Student: What is the target, and where does the binder sit on it?

Tutor: It is a PadR family transcriptional regulator from Bacillales, possibly just one domain of it. The binder, an antibody Fv, covers strands rich in aromatic residues and the acidic loops beside them. All structures and outcomes here are computed predictions, not measurements.

Student: The target sequence is: MKMKDNWTFQLKKGSFELAILFLLHSEPMYGYEITKRLKETEELSISGGAIYPILNRMYKKGFINFYWGESDKGPPKKYYYINELGLKTLRSRMDTYQKVYKALSSLGGDKIDS

The starting antibody is: VH: QVQLQESGPGLVKPSETLSLTCTVSGGSISSDNYLWGWIRQPPGKGLEWIGSILITVLPFYNPSLKSRVTISVDTSKNQFSLKMNSMTAADTAVYYCARTGKLQDEDSGKYQLNYFAYWGQGTLVTVSS VL: QSALTQPPSVSGAPGQRVAISCTGSSALIKKSTSVHWYQQLPRTAPKLLIYGSSNRPSGVPDRFSGSQSGTSASLVITGLQPEDEADYFCQSYQKKFLIAVFGTGTKVTVL

The predicted pose of the binder on its target:
Amino acid sequence: MKMKDNWTFQLKKGSFELAILFLLHSEPMYGYEITKRLKETEELSISGGAIYPILNRMYKKGFINFYWGESDKGPPKKYYYINELGLKTLRSRMDTYQKVYKALSSLGGDKIDS
Amino acid sequence: QVQLQESGPGLVKPSETLSLTCTVSGGSISSDNYLWGWIRQPPGKGLEWIGSILITVLPFYNPSLKSRVTISVDTSKNQFSLKMNSMTAADTAVYYCARTGKLQDEDSGKYQLNYFAYWGQGTLVTVSS
Amino acid sequence: QSALTQPPSVSGAPGQRVAISCTGSSALIKKSTSVHWYQQLPRTAPKLLIYGSSNRPSGVPDRFSGSQSGTSASLVITGLQPEDEADYFCQSYQKKFLIAVFGTGTKVTVL
């Protein structure tokens, strides 16, 4: 299988932290739950095992925390939640994302489509 | 030790909005892994959880009250607040603010920690014309 | 929504044993769910009495004990004393341990 466009891969990879912050800004979620929500969109889809290194990195950066919830079946679940730094980061990165998109669009406007 | 004190009006007219503030001392409202909650008790009746907020940013509400309740935090004043719209006589109650225990035990990962460990004294709110 | 049911009142003479039940649906009380208990003395705020179904916080006498079986939890007071005359509430949680649910309350009367 040929490798996909590296630019598209890097864009998707760089979007996972922002996507996770969006999911967690409304309620806590455990890793499987986050994976399920991301898989609802092809552009943000991620394998189940790949979510955990990203979550650990976000925890170490101080964007999220967690609490343990007991489970009737299987081991306890880690419920991740956004903290205050995480919410500030979400807002800042979304603002930056929108500004970059607008700036790129204004360079070409409608000319690419013609 | 963490201490909680409610403040706000004791009398509210029907259909108006209740605003209560809980002032926190001996600890920070910004501390991780606590729920900061509002609970009420109509005279002679039981306790009803209104809602809680996790780490200043994530509120959770009693589904029966959700449409008219907002809980928010002012970190600069070390306070959290309750706003409840469309008050009726049925909303007459003592209102308590409270904080849970730490949601997780640091080293063990054990969890039975969503109990309310610290309570304010309570403030009576009467809804009357 | 789901409710936790307690008897409205129980009574006992000094030195006796009383038990307070807390019964709910499997959504509220099951093997993996902790139940907490609060004591409310007259004209005071509730005070944590038992957490995690059976643990006593510092300062709570050992005559108070809690247990859980099936969809029921129980608070037992042995050696009942006049100062135990109070209202007692159980509590559990729903939805990721974030939505608190209180029991209907039990008045303990010391005869």

How do they meet?

Tutor: Numbering is sequential along each chain; antibody residues are marked heavy or light, and unmarked ones are the target's. The heavy loops gather around Y67, W68 and Y81. Light K96 forms salt bridges with E27 and E33, hydrogen bonds to Y67 and the P28 backbone, and lies against Y79.

Student: What comes of heavy D107E with light K95G?

Tutor: The pair is predicted to be beneficial and becomes the template for further changes. In CDR-L3, light K95 only grazes E27, whereas the glycine's backbone hydrogen bonds to E70, perhaps helped by its flexibility. Heavy position 107 has no stable contact either way. Elsewhere, heavy L54 gains Y67 and heavy Q104 bonds to N65 while leaving W68. Neither change can be credited alone.

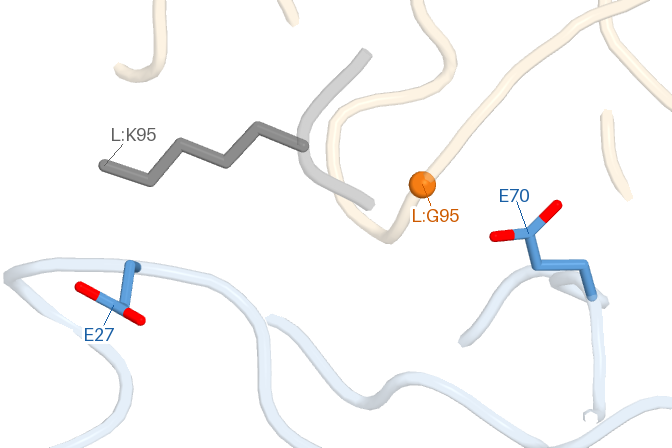
Light K95G beside target E27 and E70, with the old side chain gray, the new one orange and target residues blue. Dashes in these pictures mark polar contacts in a single prediction; the discussion ignores those that don't recur across predictions.

Student: And heavy N33M with light K30Y and light F97Y?

Tutor: This mutant is predicted to be strongly damaging. Heavy N33, in CDR-H1, hydrogen bonds to Y81 and the F66 backbone, while methionine hardly reaches Y81. Light Y30 trades a salt bridge with E70 for contacts with G74 and P76, and light Y97 bonds to E27. The antibody shifts, and the new contacts apparently fail to repay the lost polar ones.

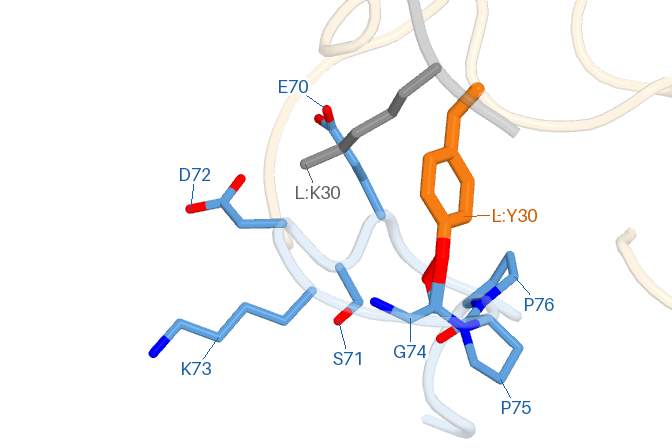
Light K30Y beside the target stretch from E70 to P76.

Student: What about heavy L58I and light F97I?

Tutor: Together they are predicted to be deleterious. Heavy position 58, in CDR-H2, moves from Y81 to S26, and light position 97 leaves E27 to skim Y67. Heavy T56 gains contacts along I82 to E84, but heavy I55 loses N83. Isoleucine, branching near the backbone, may fit these surfaces less well.

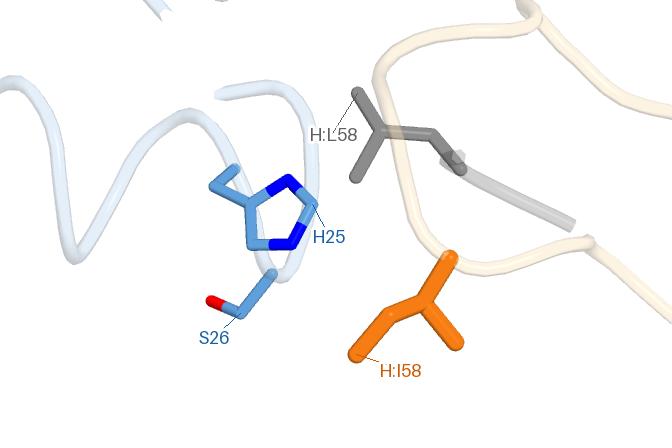
Heavy L58I near target H25 and S26, with the old binder laid onto the new pose.

Student: How does heavy L54Y fare with light K96S?

Tutor: It is predicted to be severely damaging, and the antibody cannot be placed reliably. In the template, heavy L54 rests on Y67 and Y81, where tyrosine may be too bulky. Serine has neither the charge nor the reach of light K96 for E27 and E33. Either could be responsible.

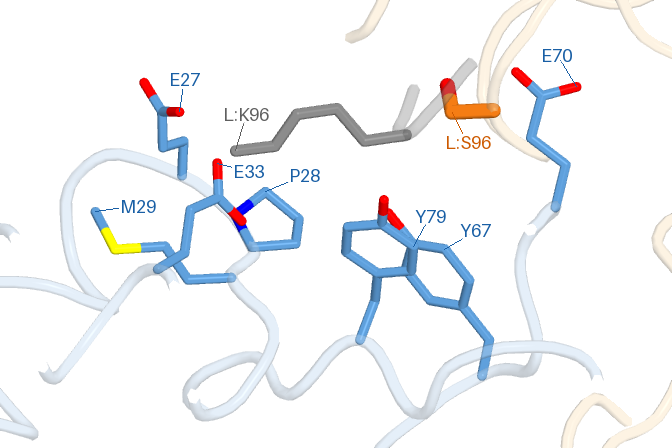
Light K96S laid onto the template's pose, near target E27, E33, Y67 and Y79.

Student: Suppose the changes are heavy D32Y, heavy L103V and heavy Q104K?

Tutor: That combination is predicted to be highly deleterious. Heavy D32 hydrogen bonds to N65, Y81 and N83, whereas tyrosine merely brushes Y81 and E84. In CDR-H3, heavy V103 keeps Y67, but heavy K104 loses the N65 bond and most contact with F66. The polar network around N65 seems to matter.

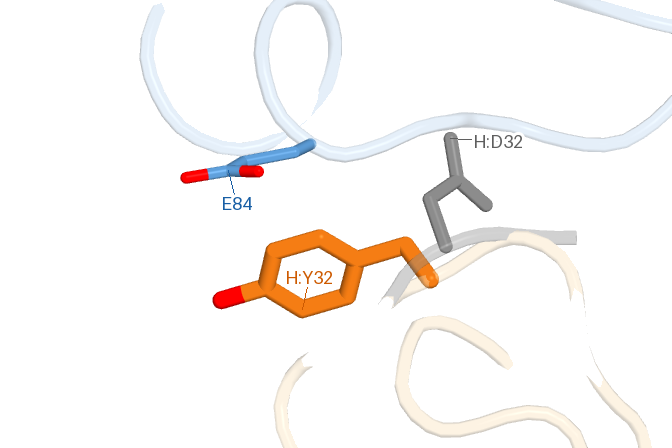
Heavy D32Y near target E84, with the old binder laid onto the new pose.

Student: What of heavy N33F, light Y93G and light K96M?

Tutor: These are predicted to be very damaging, leaving no trustworthy pose. They remove the hydrogen-bonding amide of heavy N33, the ring of light Y93 that lies on E70, and the charge of light K96. Methionine is roughly lysine's size but cannot form salt bridges.

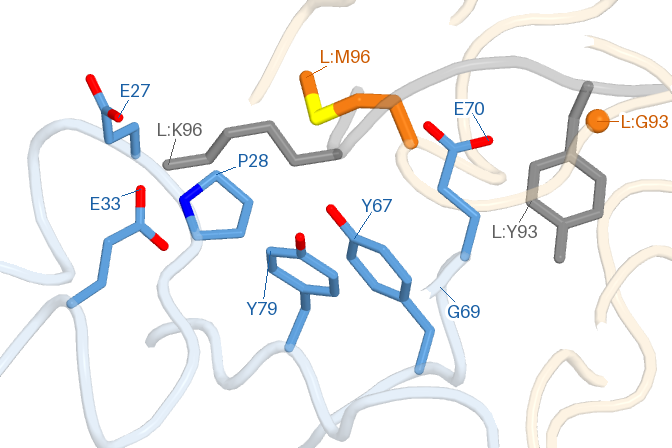
Light K96M and light Y93G laid onto the template's pose, near target E27, E33, E70 and Y79.

Student: And heavy L58Y, heavy G109S and heavy K110R?

Tutor: This mutant is predicted to be advantageous, and all three changes join the template. Heavy L58 rests only on Y81. Tyrosine spreads across E27, P28, Y81 and I82 and hydrogen bonds to the backbones of L24 and I82. Neither new CDR-H3 residue holds a lasting contact, so a ring with a polar tip is the likeliest explanation, though it is not tested alone.

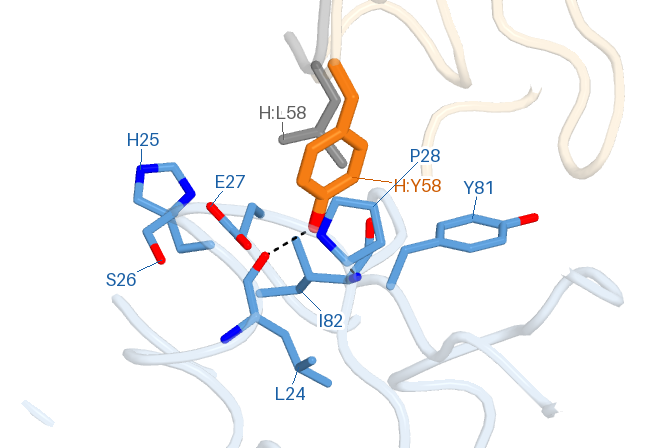
Heavy L58Y among target L24, E27, P28, Y81 and I82.

Student: What happens with heavy D32S and heavy Y111T?

Tutor: They are predicted to be damaging. Heavy S32 still bonds to N65 and, through its backbone, Y81. Heavy Y111 lies against W68 and P76, while the smaller threonine scarcely meets W68. Lost aromatic packing may contribute, as may the bonds lost from heavy N33 to F66 and heavy Q104 to N65.

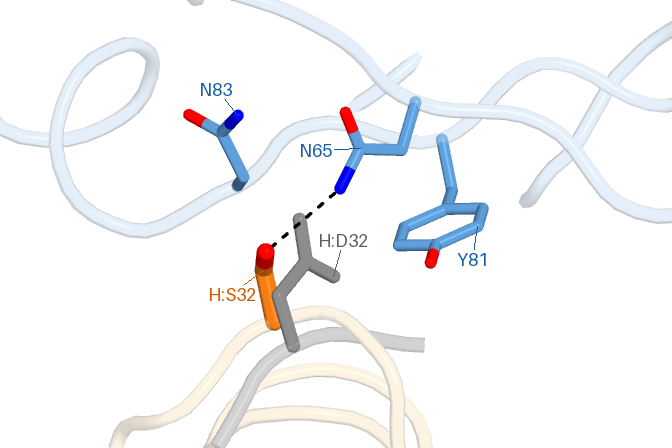
Heavy D32S with target N65, Y81 and N83.

Student: How about heavy L54F with light K96T?

Tutor: The prediction is strongly deleterious, with no dependable placement to inspect. Threonine cannot replace lysine's pairing with E27 and E33, and phenylalanine may crowd Y67 and Y81. These positions again change together, so their effects remain entangled.

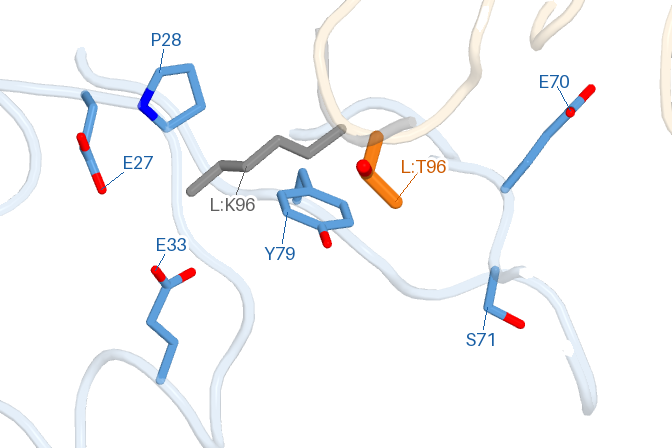
Light K96T with target E27, P28, E33 and Y79.

Student: What do heavy D32E, heavy Y58N and heavy F60M do?

Tutor: They are predicted to be highly damaging. The longer heavy E32 leaves N65 and Y81 for E84, suggesting that charge alone is insufficient there. Heavy N58 contacts H25 and S26 but gives up tyrosine's broad packing and its bonds to L24 and I82. Heavy M60 keeps P28 and loses Y67.

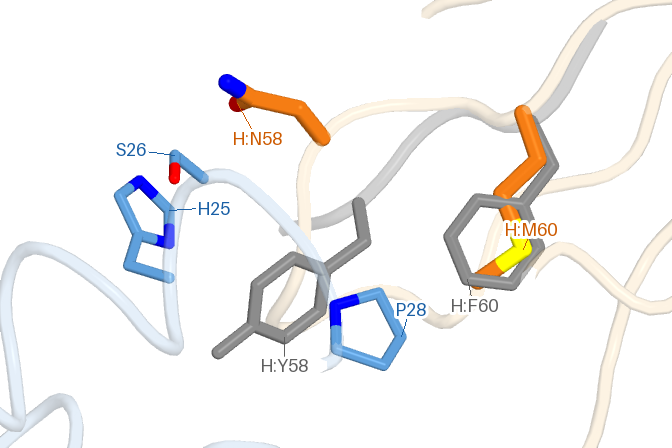
Heavy Y58N and heavy F60M near target H25, S26 and P28, with the old binder laid onto the new pose.

Student: And heavy L54K, heavy Y111L and light A27L?

Tutor: This set is predicted to be severely deleterious, and its pose is too uncertain to explain why. Plausibly, lysine brings a costly charge where heavy L54 meets Y67 and Y81, and leucine covers W68 and P76 less well than heavy Y111. Light A27 only skims E70 in the template.

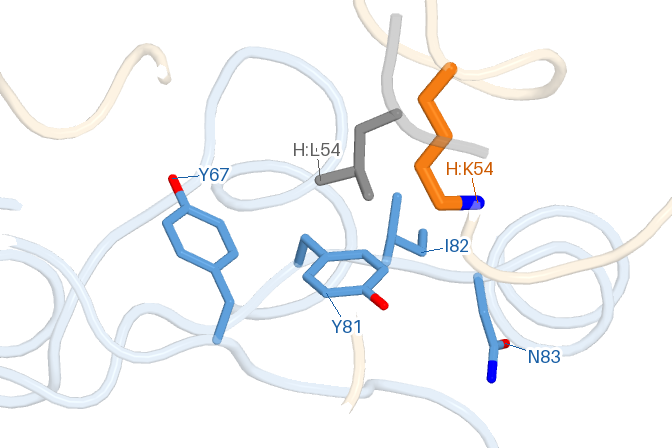
Heavy L54K with target Y67, Y81, I82 and N83.

Student: What about heavy F60Y, light S32R and light F97E?

Tutor: The mutant is predicted to be deleterious. Heavy Y60 loosens its contact with P28 and Y67, while light R32, in CDR-L1, rests on P76 as serine does. Light E97 loses phenylalanine's faint contacts, and its charge may be unwelcome near E27. Light K96 also loses its bond to P28.

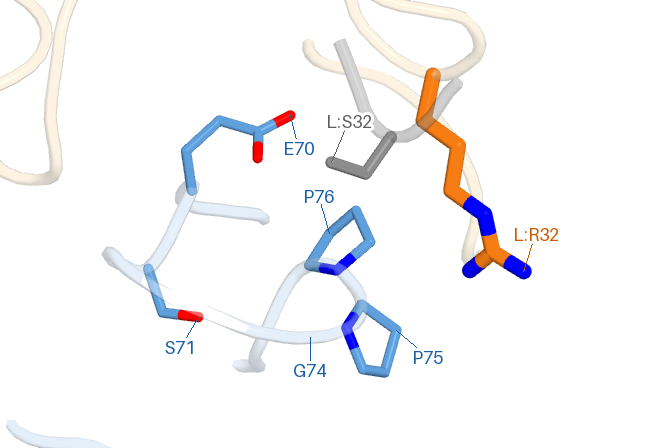
Light S32R near target E70, S71 and G74 to P76.

Student: Take heavy I55P, heavy Y111S and light G95L. What follows?

Tutor: A strongly damaging effect is predicted. Heavy I55 lies on Y81 and N83, and heavy Y111 on W68 and P76, but neither replacement keeps a stable contact. Light L95 leans on G69 and E70 without glycine's backbone bond, and neighbouring light K96 loses its E27 salt bridge. The cost is probably spread over several loops.

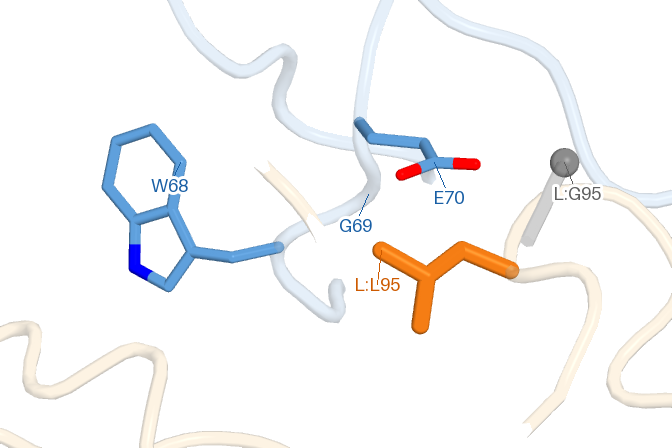
Light G95L beside target W68, G69 and E70.

Student: How do heavy I55V, heavy Y58F and light K30Y fare?

Tutor: They are predicted to be very deleterious. Heavy F58 keeps the ring's packing but, lacking the hydroxyl, makes no bonds to L24 and I82. Heavy V55 retains Y81 but not N83. Light Y30 only brushes D72, giving up lysine's E70 salt bridge and S71 backbone bond. Lost polar contacts are a plausible cause, though no single change is isolated.

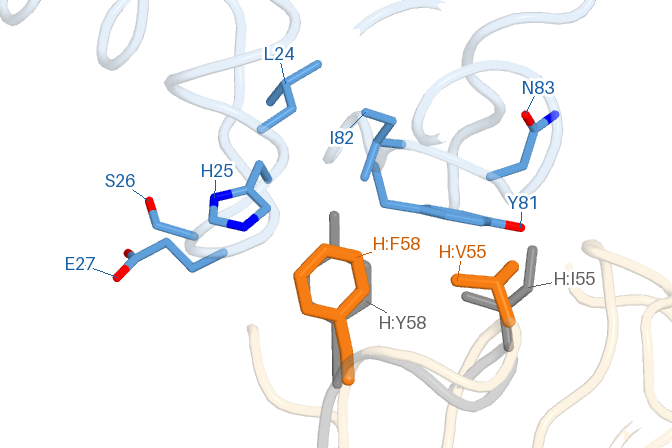
Heavy Y58F and heavy I55V among target L24, H25, Y81, I82 and N83.

Student: And heavy L103N with light K96S?

Tutor: That pair is predicted to be severely damaging, and no credible pose emerges. Asparagine puts a polar group where heavy L103 meets the Y67 ring, and serine removes the charge facing E27 and E33. Heavy L54 is intact here, which strengthens the suspicion that losing light K96 is costly in itself.

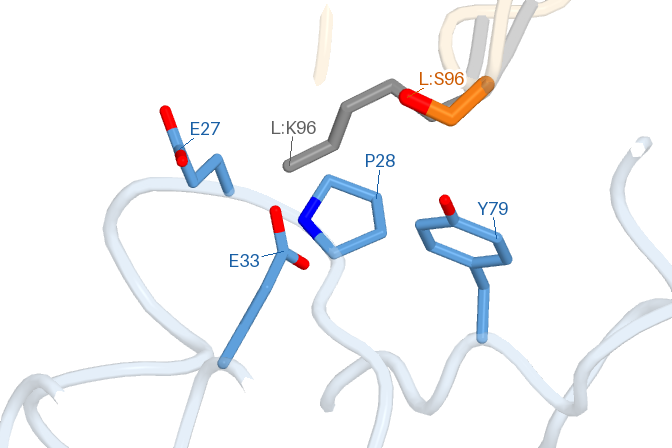
Light K96S with target E27, P28, E33 and Y79.

Student: What of heavy Y58H, heavy L103I and light K96H?

Tutor: These are predicted to be highly deleterious. Heavy H58 just grazes S26 and E27, losing tyrosine's hold on L24 and I82, while heavy I103 preserves the Y67 contact. Light H96 keeps Y79 but none of lysine's salt bridges or hydrogen bonds, consistent with histidine being shorter and mostly uncharged.

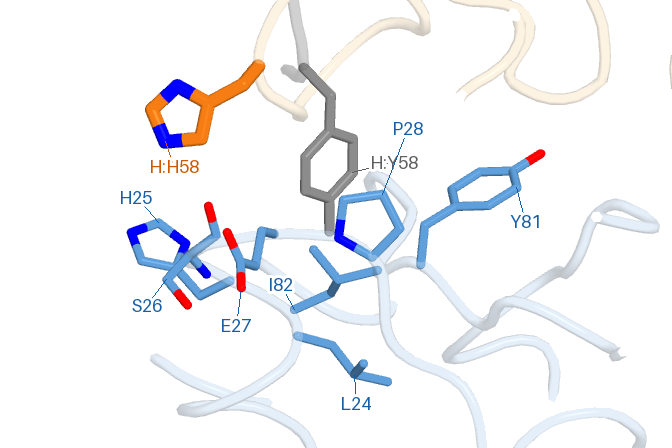
Heavy Y58H near target L24 to P28, Y81 and I82.

Student: What comes of heavy D32H, heavy F60I and light S32Y?

Tutor: This mutant is predicted to be strongly damaging. Heavy H32 sits against N83 without aspartate's bonds to N65 and Y81, and heavy I60 lets go of P28 and Y67. Heavy Q104 also loses its bonds to Y59 and N65. Light Y32 extends from P76 onto G74 and P75, apparently too little to compensate.

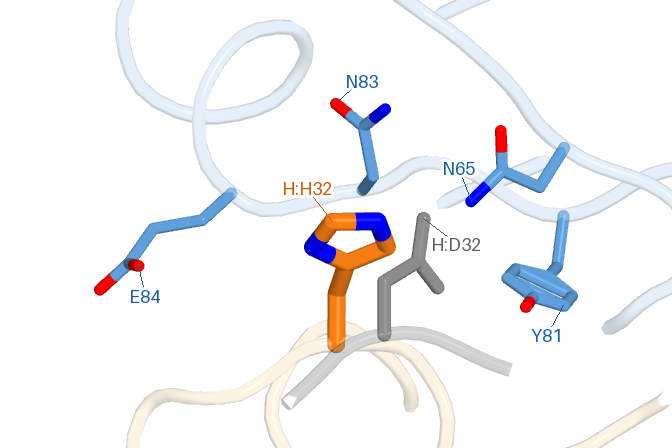
Heavy D32H with target N65, Y81, N83 and E84.

Student: Which design comes out best overall?

Tutor: The template carrying heavy L58Y, heavy D107E, heavy G109S, heavy K110R and light K95G. Together these are predicted to be highly advantageous over the start, with a confidently modelled interface. Its sequence is: VH: QVQLQESGPGLVKPSETLSLTCTVSGGSISSDNYLWGWIRQPPGKGLEWIGSILITVYPFYNPSLKSRVTISVDTSKNQFSLKMNSMTAADTAVYYCARTGKLQDEESSRYQLNYFAYWGQGTLVTVSS VL: QSALTQPPSVSGAPGQRVAISCTGSSALIKKSTSVHWYQQLPRTAPKLLIYGSSNRPSGVPDRFSGSQSGTSASLVITGLQPEDEADYFCQSYQGKFLIAVFGTGTKVTVL

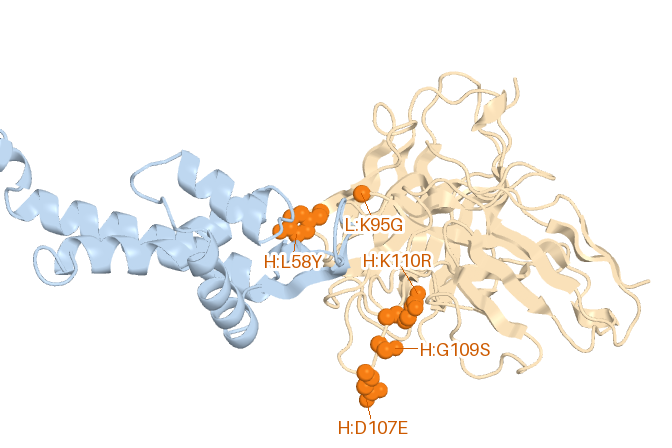
The whole final complex, with the target pale blue, the binder pale orange and side chains that differ from the start as orange spheres.

Student: So what does this target want from a binder?

Tutor: The changes come in groups, so each preference is an inference. The predictions favor lysines facing the acidic residues: light K96 at E27 and E33, and light K30 at E70. They favor glycine at light position 95, its backbone bonding to E70, and tyrosine at heavy position 58, combining broad packing with bonds to the L24 and I82 backbones.

Along the strands, they favor short polar side chains at heavy D32 and heavy N33, which with heavy Q104 bond around N65, F66 and Y81. Hydrophobic heavy L54, heavy I55, heavy F60 and heavy L103 cover the surface around Y67 and Y81, while aromatic heavy Y111 spans W68 and P76.

The predictions disfavor mutants that replace those lysines, enlarge heavy D32 or heavy N33, put a ring or charge at heavy position 54, or remove either tyrosine. Above all, they argue against trading salt bridges and hydrogen bonds for extra packing.